# Designing a minibinder against a hemerythrin-like protein

The target is a hemerythrin-like domain-containing protein from Methanobacterium.

Target sequence: MSKGDVYKVFKKDHAHIKKLFNETLRDTSKYPEAQKELEANMLGEEQFLYPAMDFIDEELVNETKRENEEAFRTMARMKNMNEEDREWADSLRRLNDLVVHHMEIEEKENGLFDKASKVLSEEAEEDILHLYNELKSENLPP

Starting binder: MLDEIIEEAEELEELAKRKGASRSLRRKLKIVRDQFAYSLRKIEESGDDEDDDEDREIIEGMRKSIRKLRREVQ

Computed backbone of the complex, before any changes:
Amino acid sequence: MSKGDVYKVFKKDHAHIKKLFNETLRDTSKYPEAQKELEANMLGEEQFLYPAMDFIDEELVNETKRENEEAFRTMARMKNMNEEDREWADSLRRLNDLVVHHMEIEEKENGLFDKASKVLSEEAEEDILHLYNELKSENLPP
Amino acid sequence: MLDEIIEEAEELEELAKRKGASRSLRRKLKIVRDQFAYSLRKIEESGDDEDDDEDREIIEGMRKSIRKLRREVQ
């Protein structure tokens, strides 16, 4: 395991999740898979990455947390809708936009990943990656 | 002073164990404590620009983080 591997894994998962949501726009039967992948990614960030960065840049962490909260709220509202409803489809499009924006903000220069790579120890990066992989194995199908 | 921050973080880890805190919370506390120690060491090593508002903000952030984590454990 080398320095920076954790951000490469997060970015790879971001790309996969964005692809799943884009496919879901055309085939809504893919939504359960897209939702689970997004939830695992967001939980991994909230449980392990954000706490390591909170004391360094609380405002940036709070901003990214608020974006995750909005995504969670949108998914919760969609549970109360019928997939055939226009409101559900509109919510899916809004969720997709949130996801793309959130991931872009984290991945850009001077975003959360860039800042974390400059201040987190190699040990912290390794621990975060290990715990993220464990969380995924516990919450996603093989 | 800086020793006090690490001692408080260690006390939180021990408190969490006694209270039967979740595996997730205990792992979060370890990551945070280790990162505190790393950041404090970096502050000490960079003594040439040592009167930095940035360093003071990081240390205050650590104290604030401890207060937040203590509420989660308790």

All structures and outcomes here are computed rather than measured, with each design judged at its predicted interface.

## Step 1: Q35F, Y38F, S65R

Q: How does the starting binder, the first baseline, respond to Q35F, Y38F and S65R?

A: It is expected to become a far weaker binder. Phenylalanine cannot reproduce the hydrogen bonds from binder Q35 to the target backbone at V119 and S121. That may explain the loss, but the mutant cannot be reliably placed.

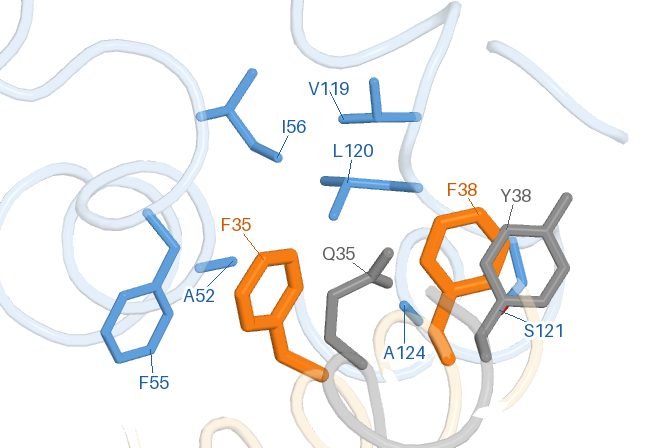
Q35F and Y38F near target F55, V119 and S121, with old side chains gray, new ones orange and target residues blue. Only one of the repeated predictions is pictured each time, with dashes for its possible hydrogen bonds; the description keeps to bonds found in a majority of the models.

## Step 2: K28E, D34G, S65L

Q: What do K28E, D34G and S65L do?

A: They are predicted to be harmful. D34G removes a charge close to the target's acidic E123 and D127, binder L65 settles against target D54 and F55, and position 28 still meets target P51. However, binder K30 loses its salt bridge to target D127, and glycine may loosen helix 2.

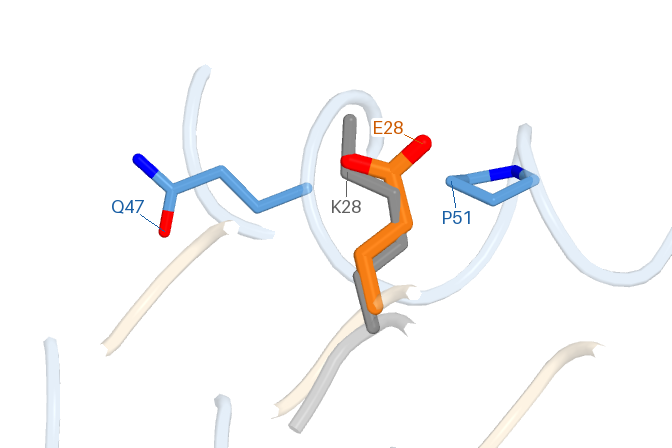
K28E beside target Q47 and P51.

## Step 3: F36D, E57L, M62V

Q: What follows from F36D, E57L and M62V?

A: A much weaker binder is expected, with no dependable placement. In the baseline, F36 and M62 rest against target F55. A charge and a shorter side chain probably suit that nonpolar ring poorly.

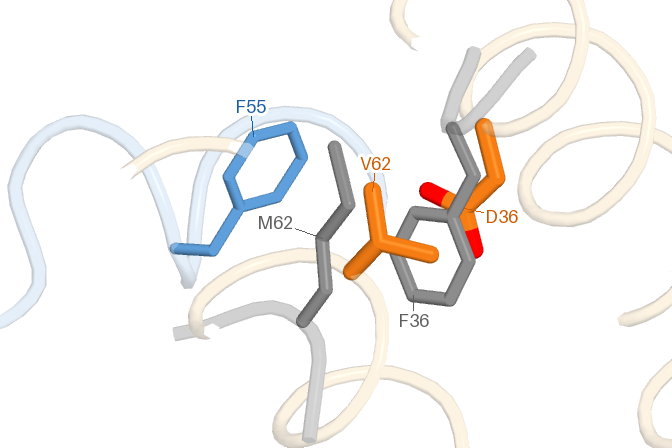
F36D and M62V around target F55.

## Step 4: R23E, I31V, K68L

Q: How do R23E, I31V and K68L fare?

A: The set is predicted to be very harmful. Binder I31 nestles among target F48, D127, I128 and L131, whereas the smaller valine misses F48 and L131. K68L also removes salt bridges to target D54 and E58. Either loss could matter.

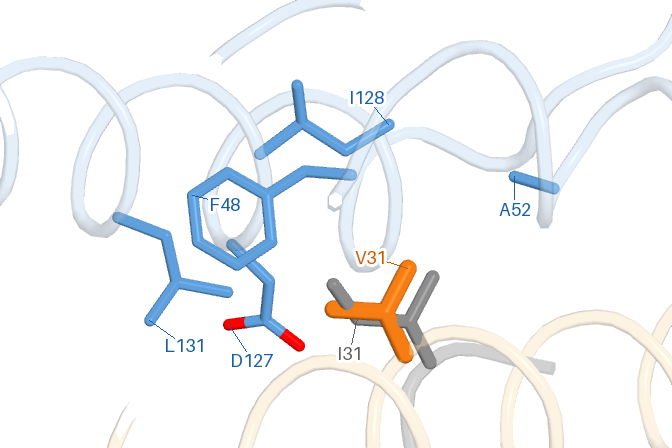
I31V among target F48, D127, I128 and L131.

## Step 5: F36Y, E57A, K64N

Q: What about F36Y, E57A and K64N?

A: This design is expected to be a far weaker binder. Tyrosine keeps the contact with target F55, alanine loses a marginal one, and asparagine gives up the salt bridge to target E58. The lost charge pair is a plausible cause, though not isolated.

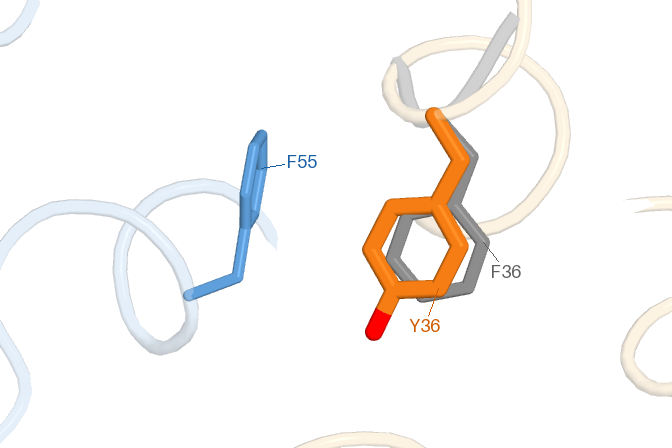
F36Y beside target F55.

## Step 6: R27E, Y38E, I58S

Q: Where do R27E, Y38E and I58S lead?

A: They are predicted to do great harm. The binder loses its salt bridge to target E134, its ring against target S121 and most of position 58's contact with target F55. Adding glutamates near an acidic surface may compound the damage.

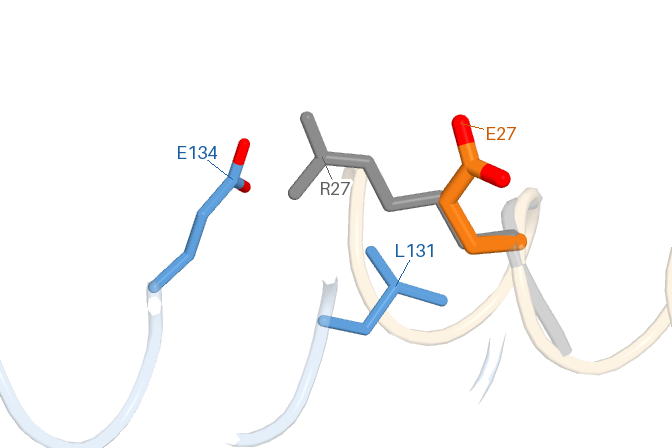
R27E near target L131 and E134.

## Step 7: K28Q, I31V, K68L

Q: What if K28Q accompanies I31V and K68L?

A: Again, a much weaker binder is expected. Binder Q28 gains a hydrogen bond to the backbone of target Q47, but V31 reaches only target I128, and position 68 loses its salt bridges. With step 4, this casts suspicion on I31V and K68L without separating them.

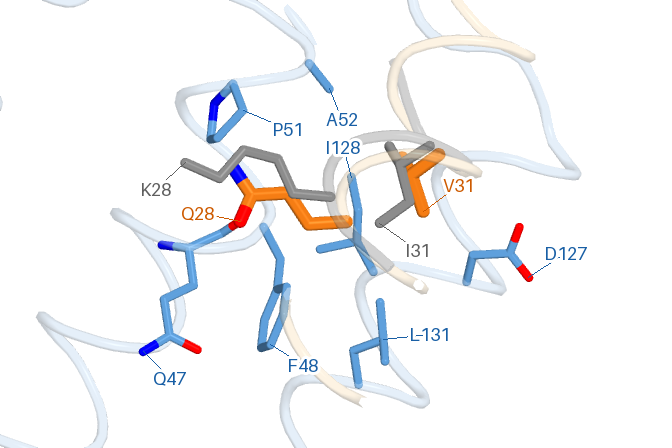
I31V and K28Q near target Q47, P51 and I128.

## Step 8: F36L, Y38I, K68R

Q: How do F36L, Y38I and K68R compare with the baseline?

A: They are predicted to be very harmful, leaving the binder's position uncertain. Arginine keeps the charge that pairs with target D54 and E58, so altered shape, there or against target F55 and S121, may be responsible.

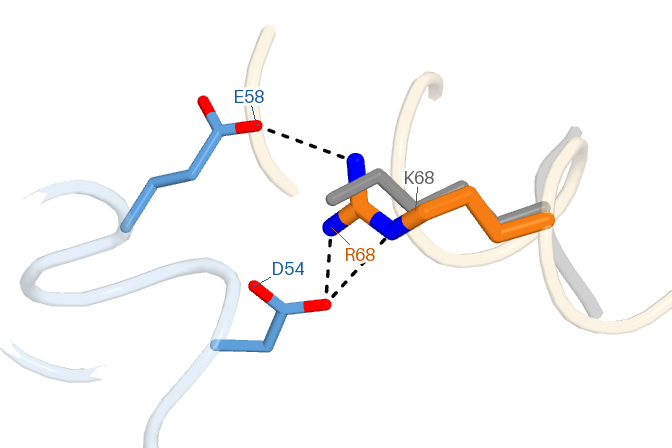
K68R near target D54 and E58.

## Step 9: K28R, D34Y

Q: What happens with K28R and D34Y?

A: The pair is expected to make a far weaker binder. Baseline K28 meets target P51, while D34 lies near target E123 and D127. Larger replacements might crowd these sites, but no trustworthy complex emerges to show it.

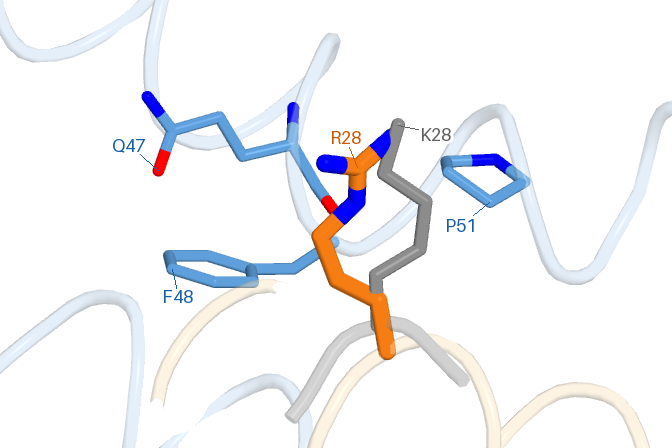
K28R beside target Q47, F48 and P51.

## Step 10: K30H, Q35V, F36V

Q: What is the effect of K30H, Q35V and F36V?

A: Severe harm is predicted, and the new contacts are unresolved. Mostly neutral histidine is unlikely to replace lysine's salt bridges to target E123 and D127. Valine lacks glutamine's hydrogen-bonding amide and tends to suit helices poorly.

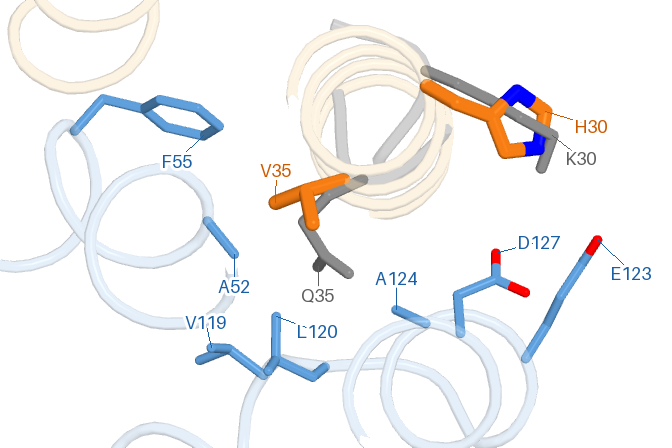
Q35V and K30H near target F55, V119, E123 and D127.

## Step 11: R23H, S24Q

Q: How do R23H and S24Q fare?

A: They are predicted to be harmless but no improvement, so the start remains the baseline. Binder H23 hydrogen-bonds to target E134, and position 24 trades a hydrogen bond with target Q47 for contact with F48. Binder I31 loses that same F48, so gains and losses may cancel.

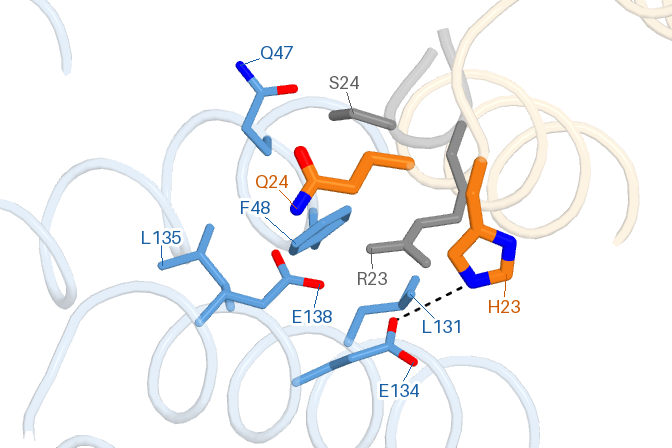
S24Q and R23H near target Q47, F48 and E134.

## Step 12: R27Y, F36I, M62L

Q: What comes of R27Y, F36I and M62L?

A: The result is expected to be a much weaker binder, with no reliable orientation. Tyrosine cannot keep arginine's salt bridge to target E134, and the other mutations reshape side chains touching target F55. The cause remains unclear.

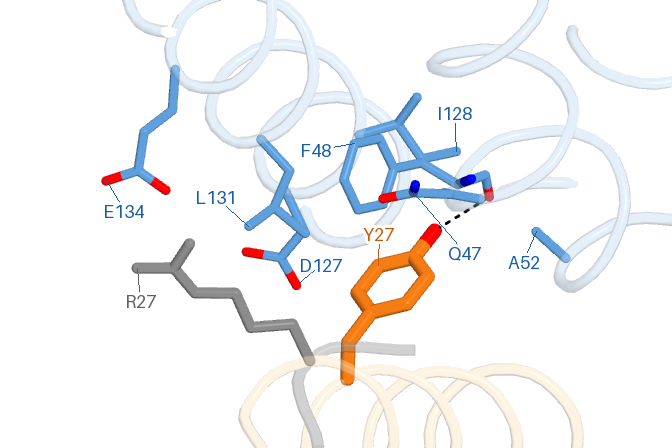
R27Y near target L131 and E134.

## Step 13: S24Q, F36M, I58L

Q: What if S24Q comes with F36M and I58L?

A: The combination is predicted to be helpful and becomes the baseline. Binder Q24 meets target F48, M36 stays against target F55, and L58 reaches target I56 as well as F55, although binder S39 eases away. S24Q brings no gain alongside R23H, hinting that the benefit involves a better fit around target F55.

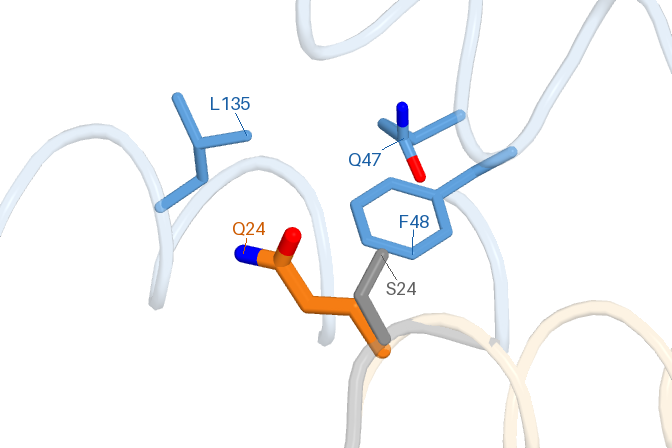
S24Q near target Q47, F48 and L135.

## Step 14: Q24F, R27G

Q: What do Q24F and R27G do to this baseline?

A: A stronger binder is expected, and both mutations carry forward. Binder F24 extends beyond target F48 to E134, L135 and E138, while G27 only grazes target L131, which arginine lay against. Binder R23 gains a salt bridge to target E138. The broader ring, the removal of arginine's bulk, or both may help.

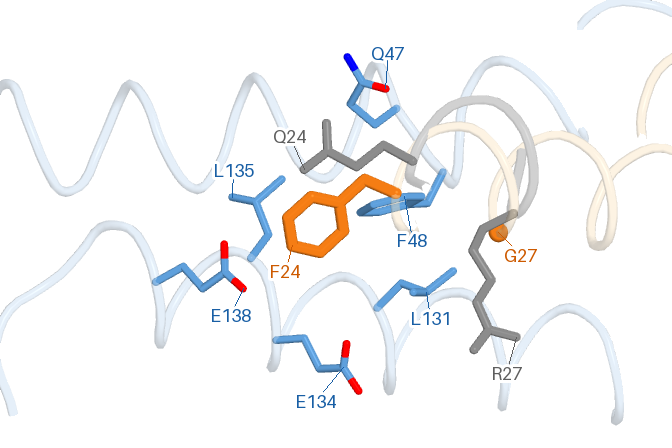
Q24F and R27G near target F48, L131, L135 and E138.

## Step 15: F24E, M36I, S39Q

Q: Where do F24E, M36I and S39Q lead?

A: They are predicted to be harmful. Binder E24 keeps target F48 but loses the ring's other packing and may be repelled by target E138. Binder I36 retains target F55, and Q39 adds a hydrogen bond to the backbone of target V119, apparently without compensating.

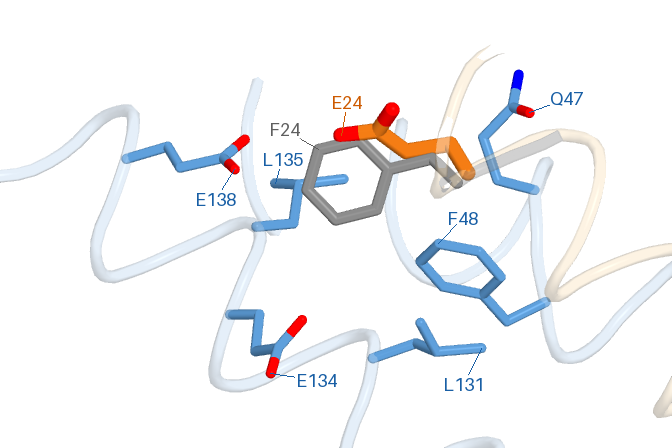
F24E near target F48 and E138.

## Step 16: E10D, F24Q

Q: What about E10D and F24Q?

A: The pair is predicted to be harmless, and the baseline stays. Binder position 10 has no lasting target contact either way. Binder Q24 retains only target F48, and R23 loses its bridge to target E138. The contacts do not explain the tie, which cautions against crediting F24 alone for step 14.

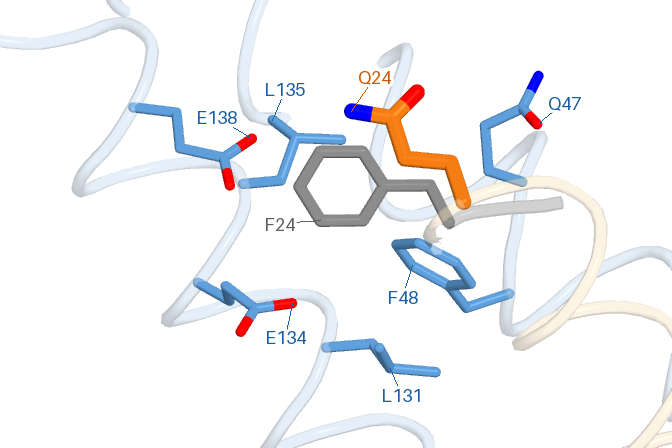
F24Q near target F48, L135 and E138.

## Step 17: F24M, K28R, I31F

Q: What happens with F24M, K28R and I31F?

A: This design is expected to be a far weaker binder. Its M24 loses target E138, yet R28 hydrogen-bonds to target Q47 and F31 adds target A52. These contacts hardly explain the drop. Crowding is possible, and K28R also features in the predicted loss at step 9.

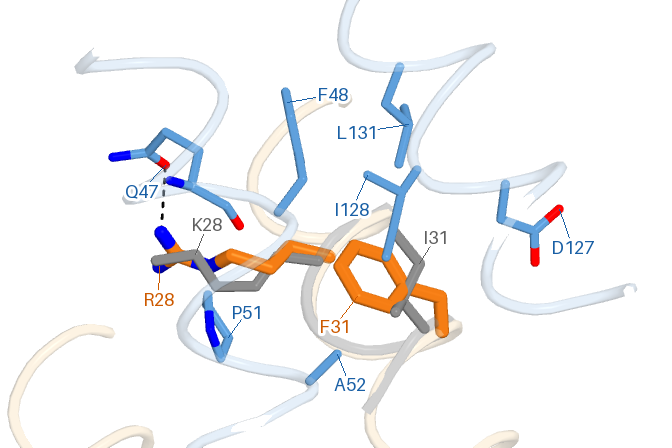
I31F and K28R near target Q47, F48, A52 and I128.

## What this target wants from a binder

The best design comes from step 14 and carries S24F, R27G, F36M and I58L. Its interface is confidently modelled, and it is expected to be a far stronger binder than the start.

Final binder: MLDEIIEEAEELEELAKRKGASRFLRGKLKIVRDQMAYSLRKIEESGDDEDDDEDRELIEGMRKSIRKLRREVQ

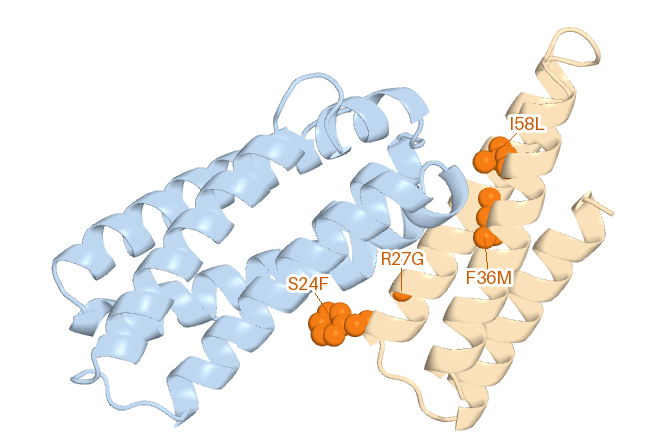
The final complex, with the target pale blue, the binder pale orange and side chains that differ from the start as orange spheres.

The predictions favor a nonpolar core on binder helices 2 and 3. M36, L58 and M62 surround target F55, while I31 fits among target F48, I128 and L131. Binder Q35 supplies an amide for the target backbone at V119 and S121. With glycine at binder position 27, either phenylalanine or glutamine at 24 appears to suit target F48.

Around this core, they favor positive side chains facing target acids: binder R23 with E134 and E138, K30 with E123 and D127, K64 with E58, and K68 with D54 and E58.

They disfavor designs that add acidic side chains to the interface, replace those lysines or Q35, or shrink or enlarge I31. Because every step combines mutations, these preferences remain inferences from groups of changes.